User: The target is a response regulator from Pseudomonadota, possibly just one domain of it, and the binder is a nanobody.

Target sequence: MAIARVLLIEDNAANMDLARYILEAHGFACHEARDGETGVKAARERRPDLVLCDLRLPGIDGFGVLRALRADVAMAGVPIVALTAYAMVGDRDRVLSAGFDGYLAKPLDPQRFAHQVAGFLDVRLPDAGQAPTTPTQS

Starting nanobody: QLQLVESGGGLVQAGGSLRLSCTASGSYYLIGWFRQGPGKEREFVASIFGSSGSTYYVDSVKGRFTISRDNAKNTLYLQMNSLKSEDTAVYYCAAVAVRDDGAELHWGKGTRVTVSS

The predicted pose of the binder on its target:
Amino acid sequence: MAIARVLLIEDNAANMDLARYILEAHGFACHEARDGETGVKAARERRPDLVLCDLRLPGIDGFGVLRALRADVAMAGVPIVALTAYAMVGDRDRVLSAGFDGYLAKPLDPQRFAHQVAGFLDVRLPDAGQAPTTPTQS
Amino acid sequence: QLQLVESGGGLVQAGGSLRLSCTASGSYYLIGWFRQGPGKEREFVASIFGSSGSTYYVDSVKGRFTISRDNAKNTLYLQMNSLKSEDTAVYYCAAVAVRDDGAELHWGKGTRVTVSS
């Protein structure tokens, strides 16, 4: 049984596959949406434990997704976390002022990502998949 | 660039066994197996972390599949026992490699497993 269900709203296939793989390897169940409109529908239908939403999406963008989900009373208490390609000065303040519960910078840090997601949920990771000190041999 | 080459797929009767192999040409943080059955989305099967060696399995294969590796050959194995018709799929090796500017996900070309009832 999955430790939590995560909805990933991301239009880039490589970013989607990477995020999903890391989360599934740590015991999360993932659902995918490739645009904002589909993401909003999936969140309402699937009722995930956390939404991880890219800010730049075709159609409605990540801020539009946030607004739609915050207007849904049934989504109250579900963390909505932004994915952003740039952690420029002011980006954090803009994201949090809009009402996101947090943000994660891209490119994702594979050693920290699953723990960062778990930190927005009150869950423990099921294994010793913590950040390694060295990679395996080449 | 990290290269992944799978082998070991084939036709096997239900209840039988197969061993898949994946040879990697470089270092990885995380390596494992995904599969895509006919008309289905690609799904996670099992993984092993590069440094710790910790493993994780999807519930549907626990107790039947074992992931392991030979670090000297930089080769990953999936021992599949008690095979069922629903295990029929193309099995893909996939690895997360760490780079200076983040992580990359690399996929093999896949190896086909057909389980006949």

Where do they meet?

Expert: The site includes a helix bearing target D17, L18, Y21, A25 and H26, a loop around target P110, and part of the target's C-terminal tail. Numbering is sequential along each chain, with no antibody scheme. All structures and effects are computed, not measured, and come from comparing predicted interfaces.

User: What do L30A and F49R do to the starting nanobody?

Expert: The variant ranks far lower than its parent, meaning the best design so far. Binder L30, in CDR1, lies against target Y21 and A25, while F49, in CDR2, meets target H26 and G129. With one shortened and the other charged, the model finds no reliable pose. Lost hydrophobic packing is a plausible cause, though either edit could be responsible.

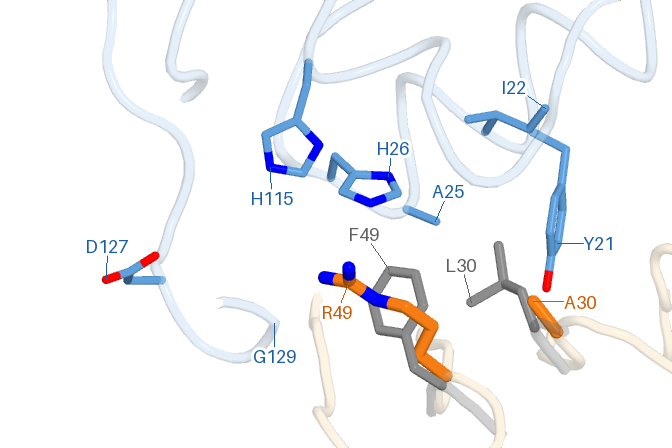
L30A and F49R near target Y21, A25 and H26, with old side chains gray, new ones orange and target residues blue. Dashes in these pictures mark polar contacts in a single prediction; only those that persist from model to model count as bonds in the text.

User: What about L105F?

Expert: It is predicted to weaken binding greatly. Binder L105, in CDR3, fits against target D17, L18 and Y21, and with phenylalanine the nanobody's placement becomes uncertain. Both side chains are hydrophobic, so size or shape probably matters here.

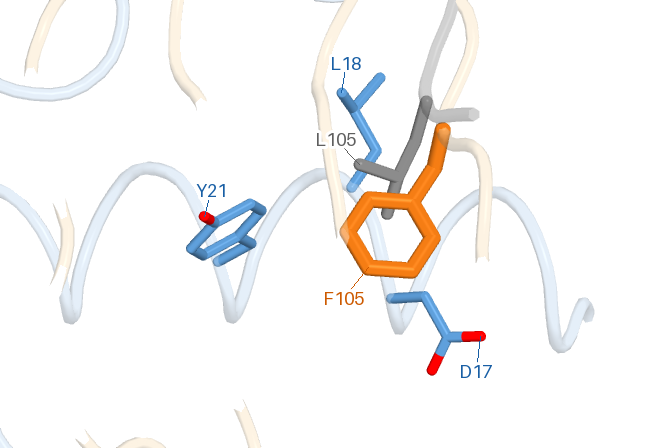
L105F beside target D17, L18 and Y21.

User: And S27Y with F49G?

Expert: This variant is much less likely to bind, by the model. Binder S27, in CDR1, hydrogen-bonds to the backbone of target T136 and Q137, and glycine at 49 removes the ring that meets target H26. No dependable pose remains to show which change matters.

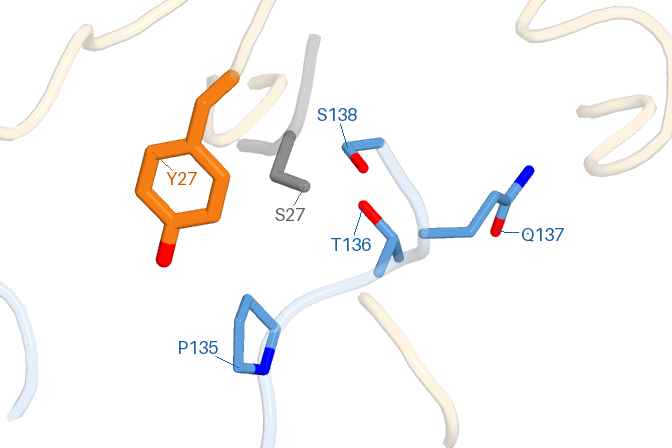
S27Y laid onto the parent's pose, near target T136 and Q137.

User: How do Y29W and R99L fare?

Expert: They rank higher, and the variant becomes the parent. In CDR1, Y29 rests on target P110, Q111 and P132 and hydrogen-bonds to the P110 backbone. W29 keeps only the packing on P110 and Q111, and binder Y56 loses target A25. Position 99, in CDR3, has no lasting contact before or after. The broader indole may suit the proline ring, but the contacts do not clearly explain the gain, and neither edit is tested alone.

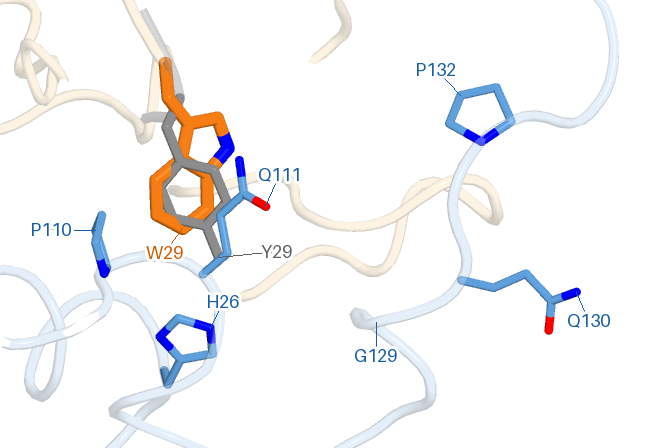
Y29W near target P110, Q111 and P132.

User: What happens with W29D?

Expert: It is predicted to destabilize the complex sharply. The ring covering target P110 and Q111 gives way to a short, charged side chain, and the model cannot place the binder with confidence. Aspartate is probably a poor partner for proline's nonpolar surface.

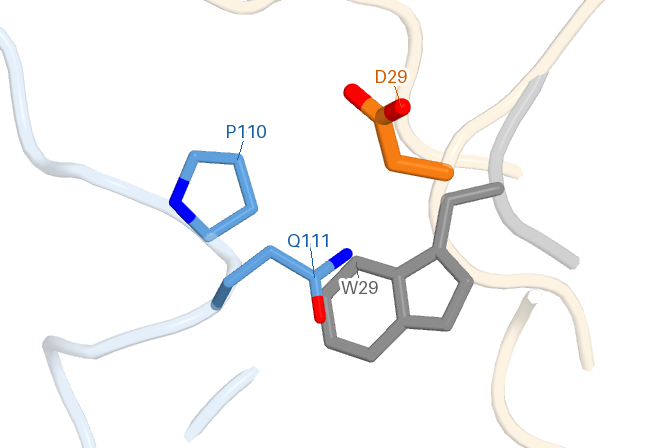
W29D beside target P110 and Q111.

User: What about F49Y with G50A?

Expert: The pair ranks far lower. Binder F49 lies against target A25 and H26, whereas Y49 keeps H26 and hydrogen-bonds to it but loses A25. Next door in CDR2, G50 grazes target Q130, and A50 has no steady partner. The pose shifts, bringing binder W107 against target D17. The added contacts apparently do not compensate for the other changes.

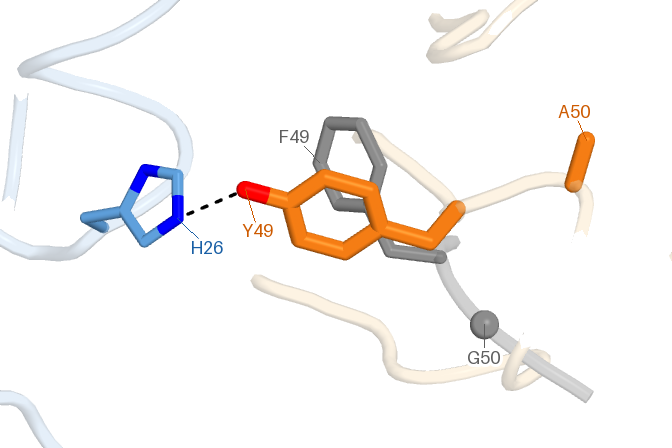
F49Y and G50A near target H26, with the parent laid onto the new pose.

User: And S47F?

Expert: Predicted binding is much weaker. Binder S47, at the base of CDR2, touches target A25 and hydrogen-bonds to its backbone. Phenylalanine cannot make that bond and may crowd the helix, which could explain why no convincing pose emerges.

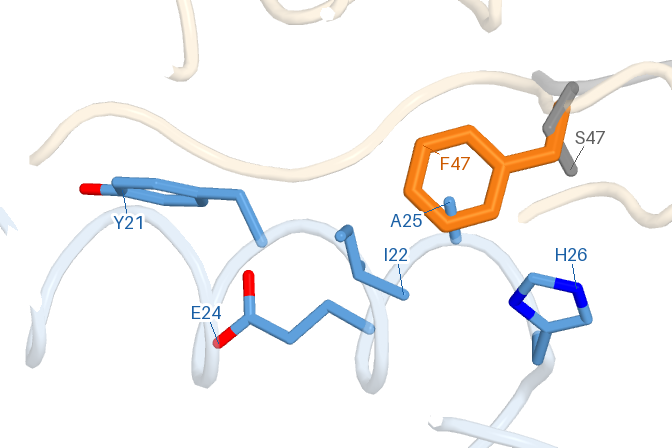
S47F laid onto the parent's pose, near target E24, A25 and H26.

User: What do G53R and V98L do?

Expert: Together they are predicted to stabilize the complex, and both join the parent. Position 53, in CDR2, has no steady contact either way. In CDR3, V98 has none, but the longer L98 just reaches target P110. Binder S54 also settles against target D127. Extra nonpolar reach toward the proline may help, though the credit cannot be divided.

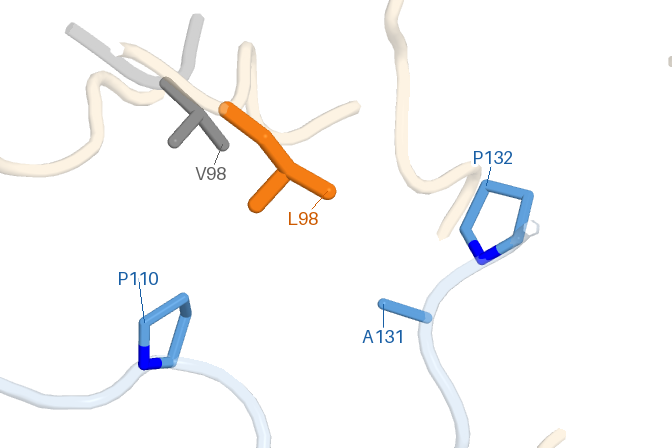
V98L near target P110, A131 and P132.

User: How about G50V with L98A?

Expert: That variant ranks far below the parent. Binder G50 skims target D127, A128 and G129, while V50 meets target T136 in a shifted pose. A98 brushes target P132 instead of P110. Binder W29 gains target I22 but loses Q111, L30 gains target Y21 and A25, and S47 loses its hold on target A25. These mixed changes do not single out a cause.

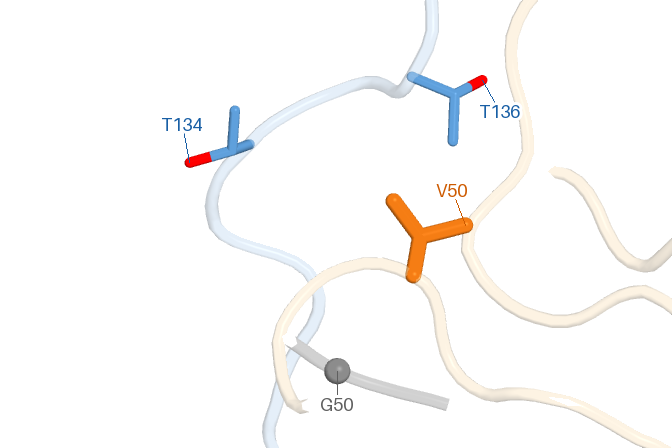
G50V near target T134 and T136, with the parent laid onto the new pose.

User: And W29D together with G50V?

Expert: By the model, binding becomes much less likely. The parent's W29 covers target P110 and Q111 and its G50 skims the tail, but the variant has no trustworthy pose. W29D alone has a similar effect in an earlier parent, so this says little about valine.

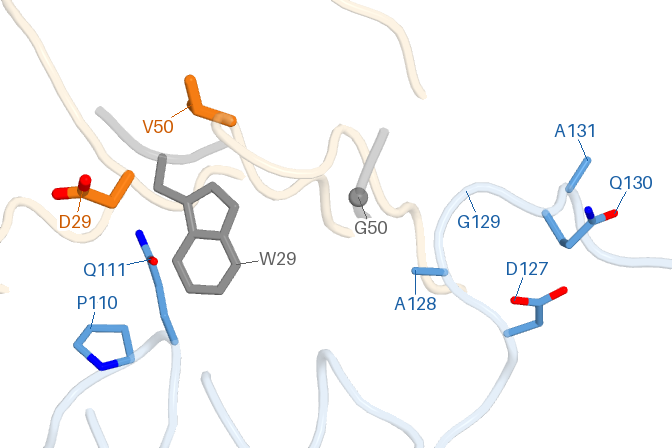
W29D and G50V near target P110, Q111 and D127 to A131.

User: What comes of S27V with S54E?

Expert: They are predicted to destabilize the complex considerably. In this parent, position 27 has no stable contact as serine or valine. Binder S54 rests against target D127, which E54 only grazes, perhaps because the two acids repel. The pose also moves, and binder framework residue F44 loses target E24.

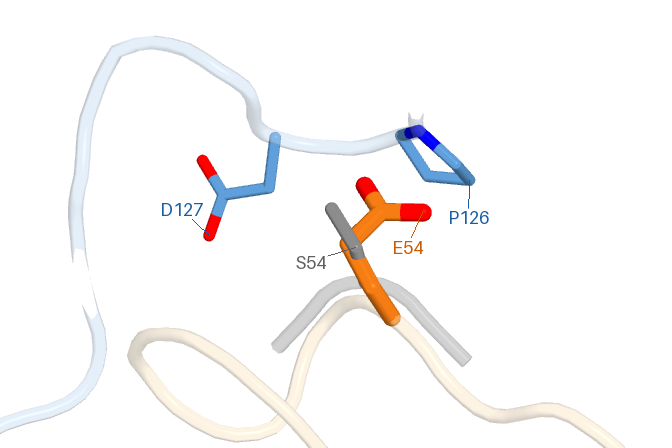
S54E beside target P126 and D127.

User: What about S47M and L105I?

Expert: The variant ranks far lower, and its placement is unresolved. Methionine lacks the hydroxyl that S47 offers the backbone of target A25. Isoleucine branches closer to the backbone than leucine and may fit target D17, L18 and Y21 less well. Either could account for the drop.

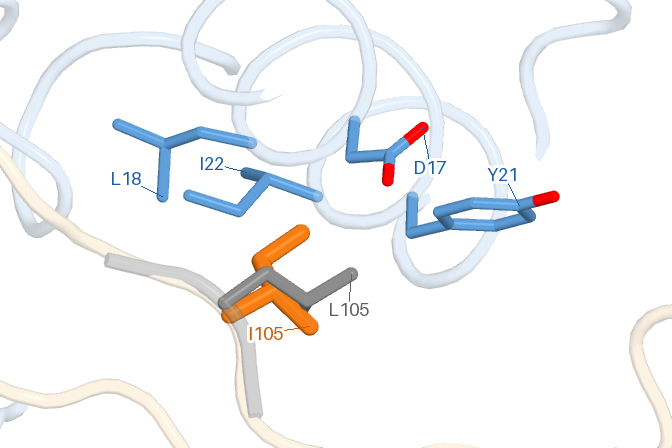
L105I laid onto the parent's pose, near target D17, L18 and Y21.

User: And S27I with W29L?

Expert: The model expects much weaker binding and gives no firm pose. Binder S27 has no steady contact to lose, so suspicion falls on replacing the ring over target P110 and Q111. Leucine may be too small there despite being hydrophobic, although S27I could contribute.

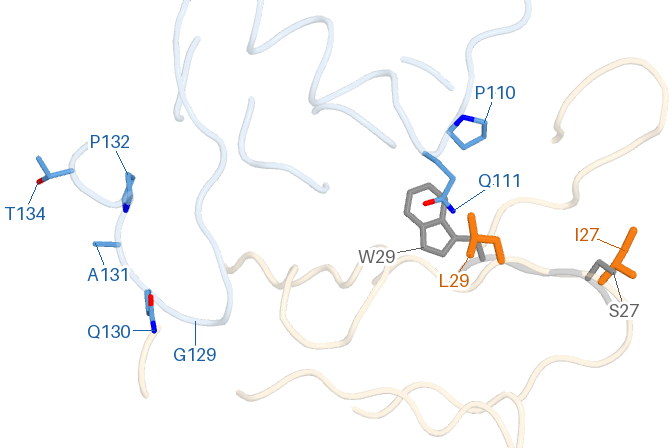
W29L and S27I near target P110, Q111 and P132.

User: What does G50A do alone?

Expert: It is predicted to strengthen binding and is carried forward. Binder G50 lightly touches target D127 to G129, while A50 has no steady contact, so the effect seems indirect, perhaps through a stiffer CDR2. The pose shifts: binder W29 gains target I22, and L30 gains target Y21 and A25. Meanwhile S47 lets go of target A25, and S54 of target D127.

This points to F49Y as the likelier problem in the earlier pairing, though the parent differs. G50V with L98A makes the same helix contacts yet ranks far lower, so those contacts cannot be the whole explanation.

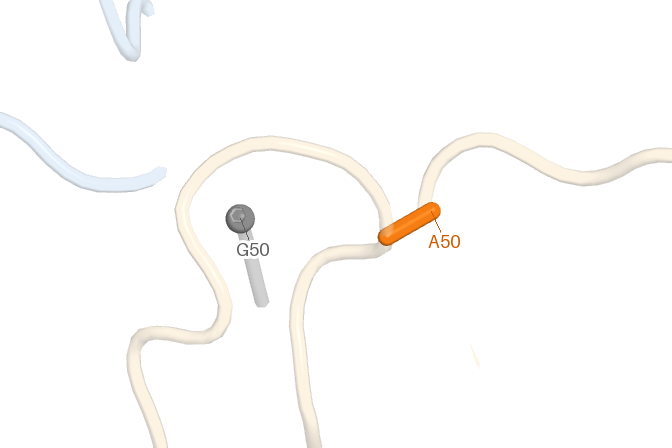
G50A with the parent laid onto the new pose and no target residue close enough to draw.

User: How do W29D and L30I fare?

Expert: They rank far below the new parent. Binder W29 now touches target I22, P110, Q111 and G129 and hydrogen-bonds to the G129 backbone, while L30 lies on target Y21 and A25. The variant cannot be placed reliably. That matches the other W29D variants and leaves isoleucine's own effect unknown.

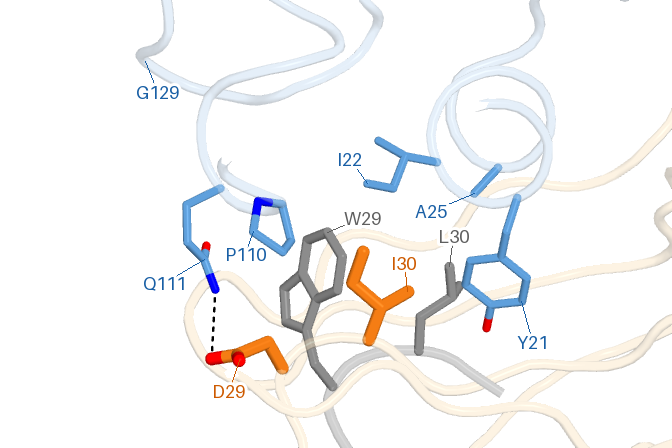
W29D and L30I near target Y21, I22, A25, P110 and Q111.

User: What about I31L with G32R?

Expert: A large loss of stability is predicted for the complex. At the end of CDR1, I31 only brushes target Y21, but the G32 backbone hydrogen-bonds to it. No clear pose survives the edits. Glycine probably leaves room for the tyrosine that arginine would fill, though I31L is not ruled out.

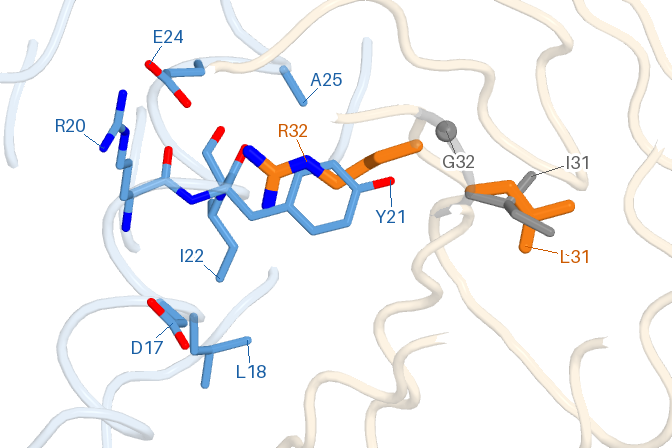
G32R and I31L laid onto the parent's pose, near target L18, Y21 and A25.

User: And L105Y?

Expert: It makes binding much less likely, by the model. Binder L105 contacts target D17, L18 and Y21, but Y105 keeps only D17. Together with L105F, this suggests that an aromatic ring cannot sit against the helix as leucine does.

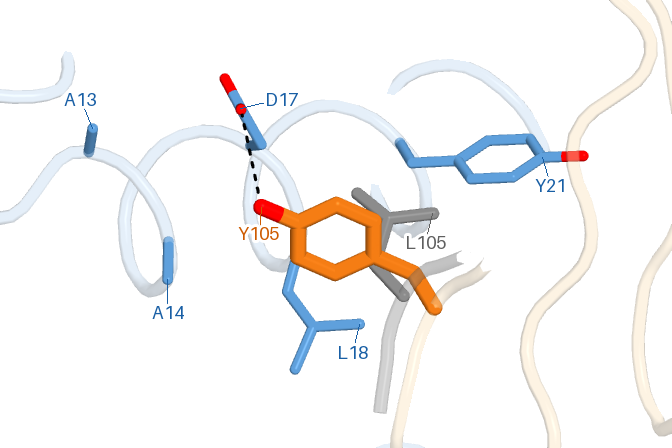
L105Y beside target D17, L18 and Y21.

User: What do F49H and D101W do?

Expert: They rank far lower, so the parent stays. Binder F49 spans target A25, H26, A128 and G129, whereas H49 only hydrogen-bonds to H26. Position 101, in CDR3, grazes target P107 either way. Binder Y56 gains target A25, but W29 loses its packing on target G129, and R42 its salt bridge to target D17. As with F49Y, a hydrogen bond seems a poor trade for nonpolar packing, though neither edit is isolated.

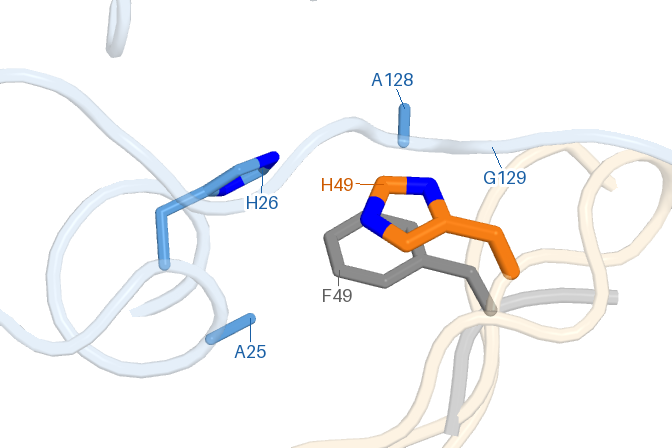
F49H near target A25, H26, A128 and G129.

User: Which design is best overall?

Expert: The one carrying Y29W, G50A, G53R, V98L and R99L. It ranks far higher than the start and has a confidently predicted interface, though whether it really binds is unknown.

Final sequence: QLQLVESGGGLVQAGGSLRLSCTASGSYWLIGWFRQGPGKEREFVASIFASSRSTYYVDSVKGRFTISRDNAKNTLYLQMNSLKSEDTAVYYCAAVALLDDGAELHWGKGTRVTVSS

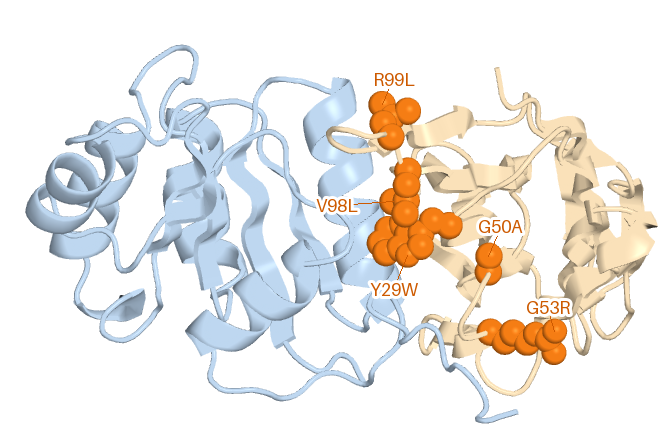
The whole final complex, with the target pale blue, the binder pale orange and side chains that differ from the start as orange spheres.

User: What does this target want from a binder?

Expert: The predictions favor a close, mostly hydrophobic fit around target Y21. Binder L30, F34, F44, A94, V96 and L105 surround it, and the backbones of G32 and A94 hydrogen-bond to it. Leucine is preferred at 105, and 32 probably needs to stay tiny.

The patch around target P110 favors a large aromatic at binder 29, with nonpolar L98 and A103 alongside. In CDR2, the model prefers phenylalanine at 49, against target A25 and H26, and alanine at 50. Polar contacts complete the interface, with binder R42 pairing with target D17, and binder S52 and D59 bonding to the backbones of target A128 and M1, respectively.

The clearest things to avoid in the binder are aspartate at 29, aromatic rings at 105 and phenylalanine at 47. Paired edits also argue, less firmly, against polar replacements at 49, bulk at 32 or 50, and an acid facing target D127.